# Shaping a nanobody against the methyltransferase NoeI

The target is the 2-O-methyltransferase NoeI from Ferrimicrobium acidiphilum, possibly a single domain of it. The site spans strands, loops and a helix, mixing hydrophobic side chains with acidic ones.

Target sequence: MLLGLGRGKSFPLSLGEARINIQSVSDLGTLQSCIIDINEELMIPPLLGHTPFLVDVGANIGQWTASVKLFLPDAQVLAVEPDPRSFDRLKSNVSNLSGVECINCAAGSEPGYAPLYRQPLSTMSTLQPSSGDALDDVLEVLIQPLDDLLQEADNIDLLKIDVEGSELDVLRGCKRSLEHSALLLVEISLARGSTNGINFLAELKQLQPKARIIKFGRPLGHRSQPLCQDVLLALN

Starting nanobody (VHH) sequence: QVQLQESGGGLVQPGGSLRLSCAASGSTFSKMILGWYRQPPGKQREWVATITSTGKINYADSVKGRFAISRDNAKNTVYLQMNDLKPEDTAVYYCNAFNRYGESWGQGTQVTVSS

A model of the two together, with the target as the first chain:
Amino acid sequence: MLLGLGRGKSFPLSLGEARINIQSVSDLGTLQSCIIDINEELMIPPLLGHTPFLVDVGANIGQWTASVKLFLPDAQVLAVEPDPRSFDRLKSNVSNLSGVECINCAAGSEPGYAPLYRQPLSTMSTLQPSSGDALDDVLEVLIQPLDDLLQEADNIDLLKIDVEGSELDVLRGCKRSLEHSALLLVEISLARGSTNGINFLAELKQLQPKARIIKFGRPLGHRSQPLCQDVLLALN
Amino acid sequence: QVQLQESGGGLVQPGGSLRLSCAASGSTFSKMILGWYRQPPGKQREWVATITSTGKINYADSVKGRFAISRDNAKNTVYLQMNDLKPEDTAVYYCNAFNRYGESWGQGTQVTVSS
Repeated sequence: MLLGLGRGKSFPLSLGEARINIQSVSDLGTLQSCIIDINEELMIPPLLGHTPFLVDVGANIGQWTASVKLFLPDAQVLAVEPDPRSFDRLKSNVSNLSGVECINCAAGSEPGYAPLYRQPLSTMSTLQPSSGDALDDVLEVLIQPLDDLLQEADNIDLLKIDVEGSELDVLRGCKRSLEHSALLLVEISLARGSTNGINFLAELKQLQPKARIIKFGRPLGHRSQPLCQDVLLALN
Repeated sequence: QVQLQESGGGLVQPGGSLRLSCAASGSTFSKMILGWYRQPPGKQREWVATITSTGKINYADSVKGRFAISRDNAKNTVYLQMNDLKPEDTAVYYCNAFNRYGESWGQGTQVTVSS
């Protein structure tokens, strides 16, 4: 089974009610990391009630959504994923889960339509390509502000933003939604020479003056040169 | 479900103007994100403009400053005012409505800019 991964072969993996179709070692590793991060590193379930409303921006193939539903089966989740290949897998992987809605668009600051730069592994698509990235192809995707995807009455118990470099654009498009959000989970850049992480946090603090960091995830990359890190914030 | 019907297409000379309309059926129009797309002859469909439920607007670079999208929620209608038309604006224009539950497309209206 695992020897066929990355060679066009796949296998289903049951996670509670979800059936995740694993197509690569990276798919499996990401799923494992989601489970560990949610339950052990960030300890998210004790911070939430039994029927929370969660928004998963950058849902990829649904590993995070399925993992959080494993611990909180009555959670309501809105999953947002721009890449059509990942989106088709997301829908299939979470189709047995109640309370999950999926939207095929990117979240951003303004409505629009922009190139999405895909890499050979479908979970590494970005609107912000780096010089020297290996690219599979480029396709146009719809961009919508999160505030236009959510209703004014929606209270968000946790907003997760992991969009491979466009986090600040997502933030700028969700100002109203942030006022109704209790927790924010965001992956920020720690890459050498980058100010993206500090710029995100600075703008977030201006929008939500009571925002405070309550947990850090595991930094990814080398300990002396980390690349990114999850940050869990309380917004009220 | 939203059903969409475009109108207002036709033949126009370069530099002229047209106004496209898209009438929608259904009670959720005011909550939908509305857009115009076009398919030039022999090319793929391309985005032209979007207006969101909260009134945010954006345009493709090729039409910015010449085209204006607007909506009238009382009439369940979205408009595209097209000014200073150029031969490269020749296409079938499609209306689109989108929300978190799905999207709908009209059948299209032909715009031809010919000298």

Every structure and every effect on binding described here comes from computation, not experiment. Numbering is sequential along each chain, with no antibody scheme, and edits are always to the binder.

At the start, the binder's CDR3 loop lies against target E101, I103 and their neighbours. CDR2 meets target P111 and D148, I33 of CDR1 touches target Q144 and D148, and framework Y37 and W47 rest on target Y113.

## CDR3 at the strands, CDR2 at the helix

Trial 1. If F98L is made in CDR3, binding is predicted to improve greatly. The phenylalanine lies against target I103, C105, L142 and Q144, whereas leucine touches I103 and L149. Binder I33 also gains target L149, and binder S53 gains a hydrogen bond to target D148. A smaller hydrophobic side chain may let the surrounding loops settle more comfortably. The edit is carried forward.

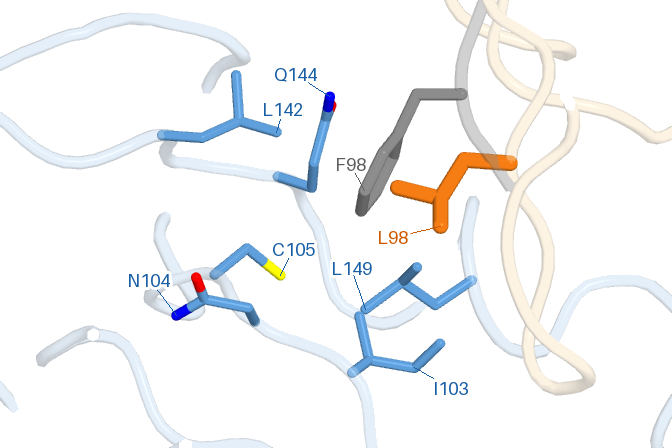
F98L, with the old side chain gray, the new one orange, and target residues including I103, L142 and L149 blue. Throughout, dashed lines are the polar contacts of just the one model drawn; the text goes by what most predictions agree on, which may be fewer bonds.

Trial 2. In terms of predicted binding, T54I in CDR2 is a long step backward from the best design so far. Threonine hydrogen-bonds to target D148 through both backbone and side chain, while the variant cannot be placed reliably. Isoleucine has no hydroxyl to offer the carboxylate, a likely reason for the loss.

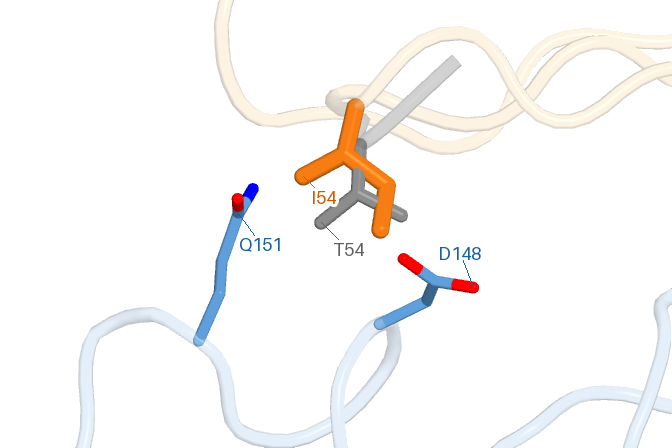
T54I beside target D148 and Q151.

Trial 3. Here is what G102I in CDR3 does: it sharply lowers predicted affinity. Glycine only grazes target I103, and with isoleucine no dependable binding arrangement emerges. The loop may need glycine's small size or backbone freedom.

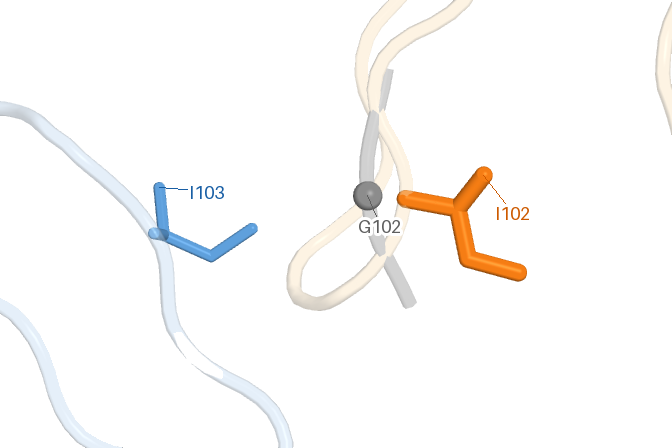
G102I near target I103, with the variant laid onto the earlier pose.

## Across the CDR loops

Trial 4. If we introduce S53K in CDR2 with N99W and R100F in CDR3, we can expect much looser binding. Position 53 trades hydrogen bonds to target D148 and Q151 for a faint touch on E152. Position 99 loses its light contact with target I103 and L149. Binder R100 lies against target F53, L78 and L150 and shares a backbone hydrogen bond with L149; phenylalanine instead meets target L78, E101 and I103. The binder shifts. Lost hydrogen bonds may contribute, but no single edit can be blamed.

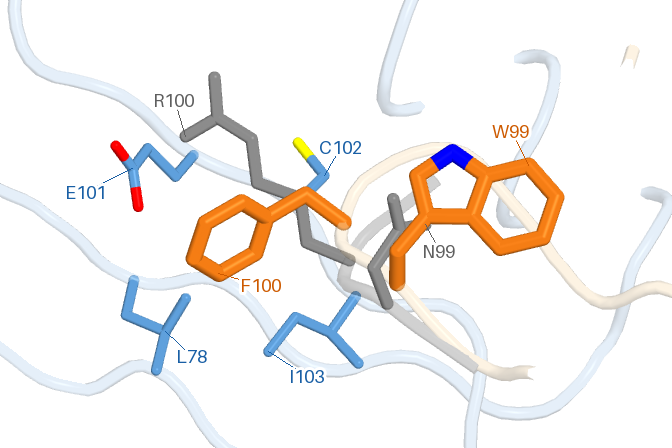
R100F and N99W with target L78, E101 and I103, the old binder overlaid on the new pose.

Trial 5. For the CDR3 variant L98M, R100E and G102E, the computed verdict is strongly detrimental. Beforehand, these positions reach target I103, L149 and the patch around L78; afterward, the placement is too uncertain to read contacts. Removing a positive charge and adding two negative ones plausibly suits this acidic site poorly, though methionine's effect cannot be separated.

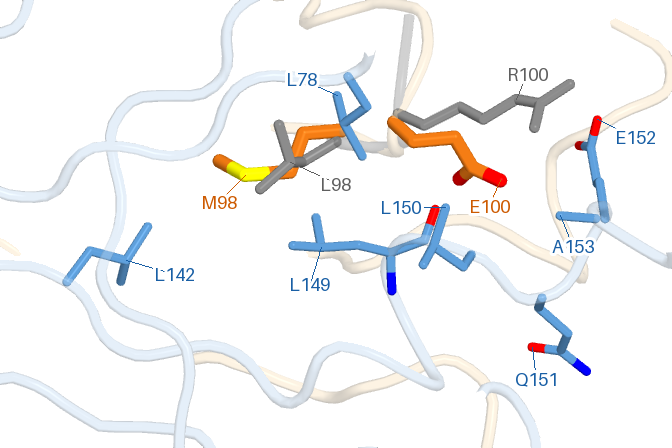
R100E and L98M with target L78, L142, L149 and L150, the variant laid onto the earlier pose.

Trial 6. If T28N and I33L in CDR1 and S53D in CDR2 are made, binding is predicted to suffer. Position 28 makes no lasting contact either way. Binder I33 touches target Q144, D148 and L149, but leucine keeps only L149. Aspartate at 53 replaces serine's hydrogen bonds with one to the backbone of target E152 and leans on Q151, while the binder shifts. Repulsion from target D148 is one possible cause.

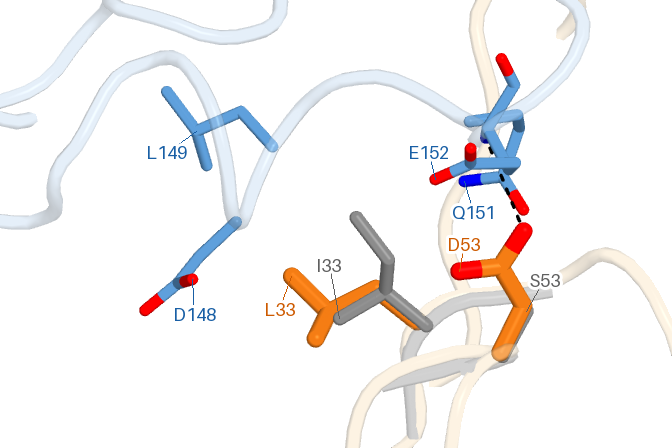
I33L and S53D with target D148, L149, Q151 and E152, the old binder overlaid on the new pose.

## Around target E101

Trial 7. In terms of predicted binding, Y101F in CDR3 is an improvement over the best design so far. Both rings rest against target E101, so the contacts do not explain the gain. Shedding the hydroxyl might make the ring less costly to bury. The edit is kept alongside F98L.

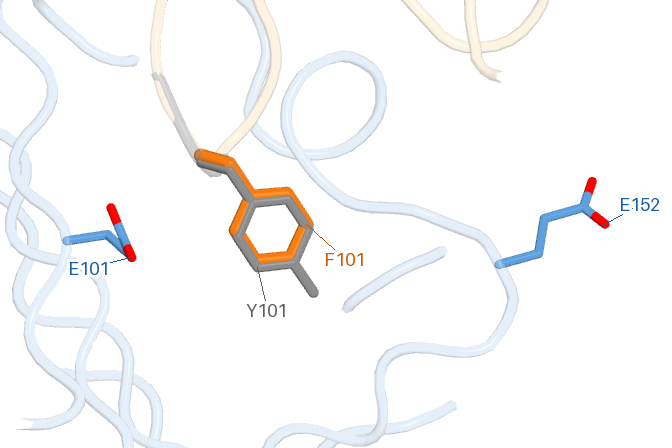
Y101F beside target E101 and E152.

Trial 8. Here is what T52A, R100K and F101Y do together: they greatly lower modelled affinity. In CDR2, alanine gives up threonine's contact with target P111 and its hydrogen bond to D148. Lysine at 100 touches only target E101, losing arginine's hydrophobic contacts, its backbone bond and the salt bridge it now makes to target D154. The restored tyrosine just brushes target E101. The binder moves, and its S53 and T54 also lose their hydrogen bonds to target D148, so the damage may have several sources.

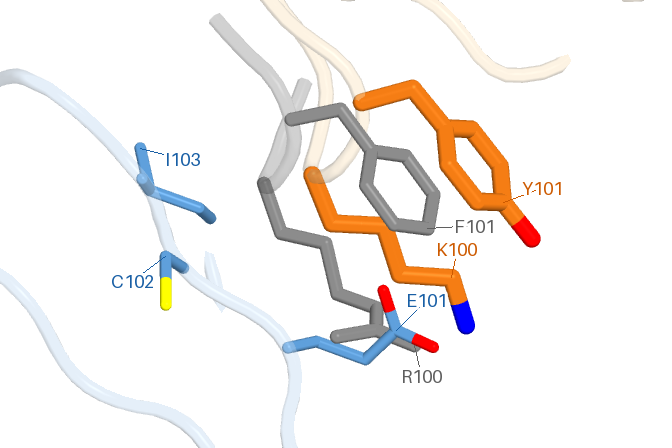
R100K and F101Y with target E101, C102 and I103, the old binder overlaid on the new pose.

## The target's P111 loop and D148 helix

Trial 9. If we introduce N58R in CDR2, we can expect looser binding. Asparagine rests on target P111 and hydrogen-bonds to its backbone. Arginine keeps the packing but exchanges that bond for a salt bridge to target E110. This charge pair apparently does not repay the loss.

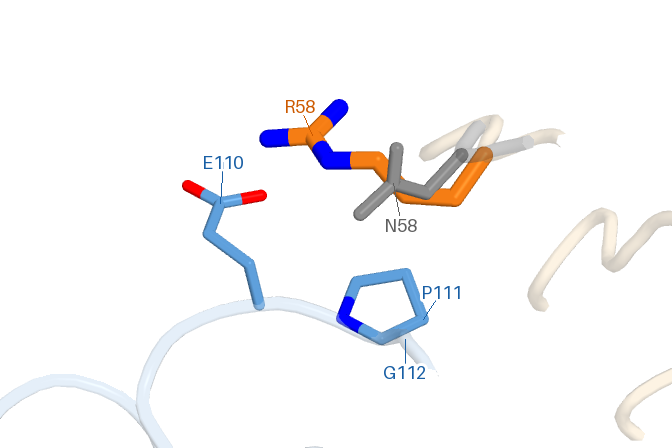
N58R beside target E110, P111 and G112.

Trial 10. For N99T in CDR3, the computed verdict is detrimental. Either side chain only skims target I103 and L149, but neighbouring binder R100 loses its backbone hydrogen bond to target L149 and its contact with L150. Threonine branches close to the backbone and may alter the loop's shape.

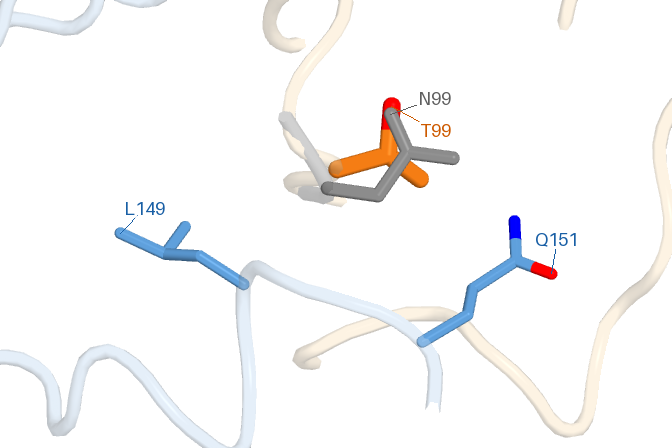
N99T near target L149 and Q151.

Trial 11. If T54M is made in CDR2, binding is predicted to be badly compromised. Methionine lies against target D147 and D148 and retains the backbone hydrogen bond to D148, but the side-chain bond disappears. Binder R100 also loses target L150. As with isoleucine, hydrophobic bulk seems a poor substitute for the hydroxyl.

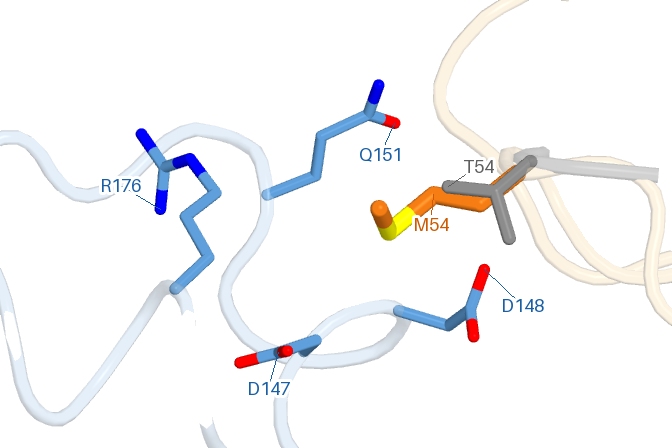
T54M with target D147, D148, Q151 and R176.

Trial 12. In terms of predicted binding, N58R with the CDR3 edits N99S and E103N is a step forward from the best design so far. The binder shifts, and arginine, lacking asparagine's bond to target P111, still rests there and forms a salt bridge to D148. Serine at 99 keeps only a light touch on target I103. Binder E103 has no stable partner, whereas asparagine hydrogen-bonds to the backbone of target N104. Framework Y37 and R45 gain target Y113 as W47 lets it go.

All three edits are carried forward. Since N58R alone is unfavourable, the gain appears to depend on its companions, though their shares are unknown.

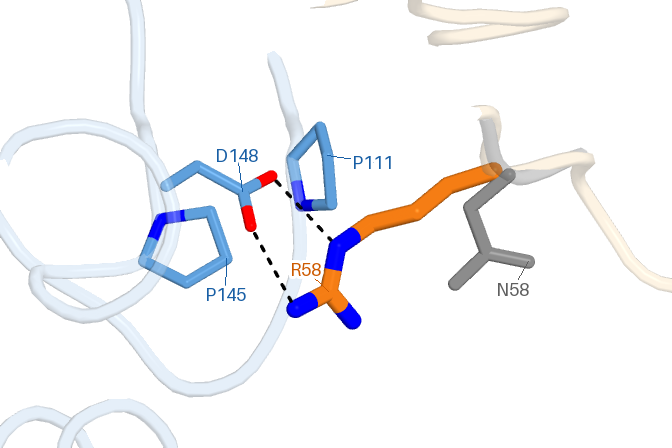
N58R with target P111, P145 and D148, the old binder overlaid on the new pose.

## CDR3 along target I103 and N104

Trial 13. Here is what L98Y does: it steeply lowers predicted affinity. In the shifted pose, leucine sits among target I103, C105, L142 and Q144; the tyrosine variant finds no trustworthy placement. Together with the earlier phenylalanine, this suggests that an aromatic ring is too bulky here.

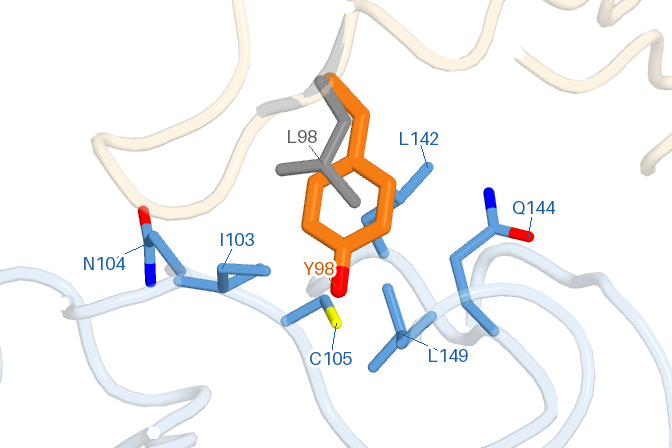
L98Y with target I103, C105, L142 and Q144, the variant laid onto the earlier pose.

Trial 14. If we introduce K56D, L98V and N103A, we can expect far weaker binding. In CDR2, position 56 swaps a salt bridge to target D148 for a hydrogen bond to Q151. The shorter valine only grazes target I103, L142, Q144 and L149. Alanine loses the bond to target N104 and scarcely reaches L142. Each change could plausibly cost something, but none is isolated.

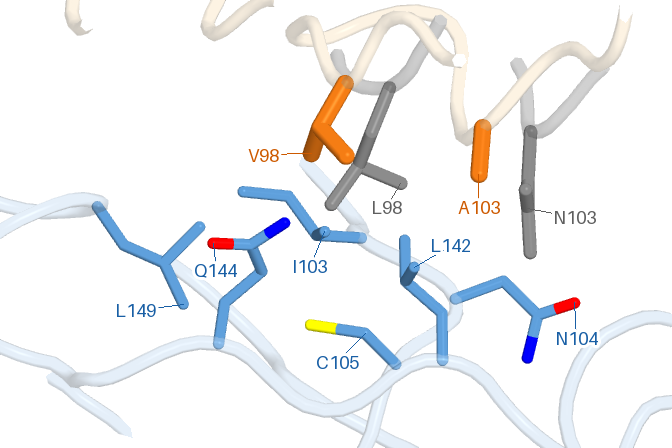
L98V and N103A with target I103, N104, L142 and Q144.

Trial 15. For N103K, the computed verdict is highly detrimental. The hydrogen bond to target N104 disappears, and in a different pose lysine touches target N155 and pairs with D157. The new salt bridge apparently cannot make up for the arrangement that the shorter asparagine supports.

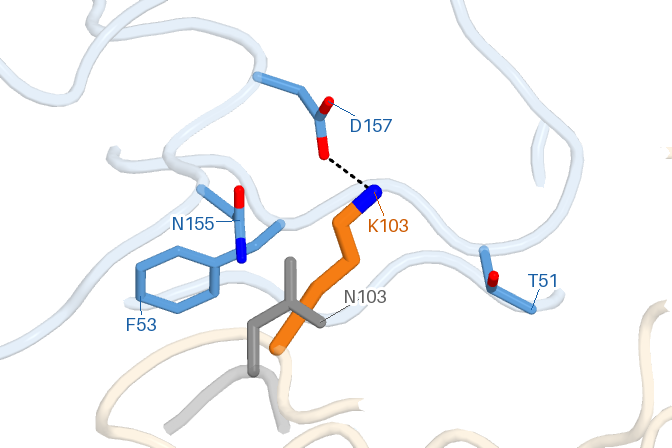
N103K with target T51, F53, N155 and D157, the old binder overlaid on the new pose.

## CDR2 beside target D148 and Q151

Trial 16. If T52R, S53E and K56N are made, binding is predicted to weaken greatly. Position 52 stays against target D148 but trades its hydrogen bond to Q151 for one to the D148 backbone. Position 53 loses its slight contact with target Q151. Asparagine at 56 forfeits the salt bridge to target D148 and merely brushes Q151. Binder I33 also loses target D148. Poorer charge matching may contribute.

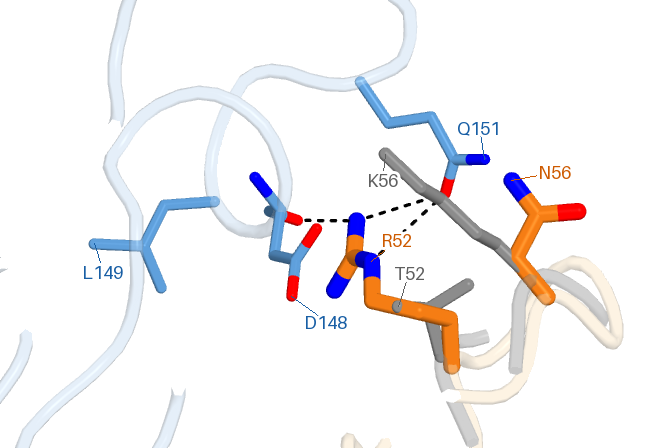
T52R and K56N with target D148, L149 and Q151.

## The whole interface

The overall best is the design from trial 12, carrying N58R, F98L, N99S, Y101F and E103N. It is predicted to bind far better than the start, and its interface is modelled with confidence.

Final sequence: QVQLQESGGGLVQPGGSLRLSCAASGSTFSKMILGWYRQPPGKQREWVATITSTGKIRYADSVKGRFAISRDNAKNTVYLQMNDLKPEDTAVYYCNALSRFGNSWGQGTQVTVSS

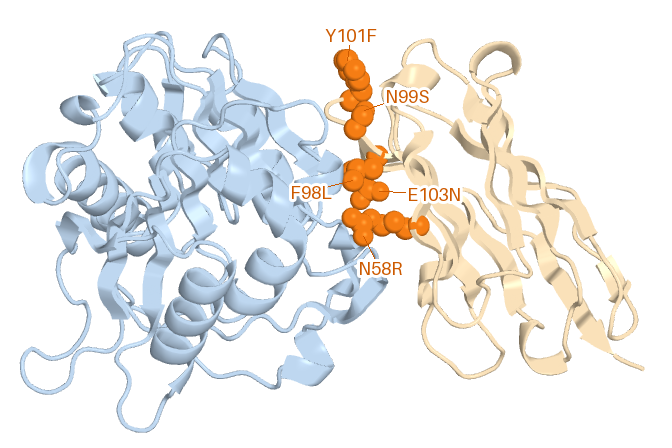
The final complex, with the target pale blue, the binder pale orange and side chains that differ from the start as orange spheres.

The predictions favor a medium-sized aliphatic side chain, leucine, at binder position 98, against target I103, C105, L142 and Q144. Nearby they favor phenylalanine over tyrosine at 101, glycine at 102, and asparagine at 103 to reach the backbone of target N104. Binder R100 ends up paired with target E101, although its replacements appear only alongside other edits.

In CDR2, they favor small hydroxyl-bearing residues and well-placed positive charge. Binder T52 and T54 hydrogen-bond to target Q151, while K56 and R58 pair with target D148, with R58 favored only in the company of S99 and N103. Framework Y37, R45, W47 and W105 supply broad packing across target E110 to Y113 and L142.

The predictions argue against aromatic rings at binder position 98, hydrophobic replacements at 54, bulk at 102, threonine at 99 and lysine at 103. Less certainly, since the evidence comes from combined edits, they also discourage adding acidic side chains opposite this already acidic surface.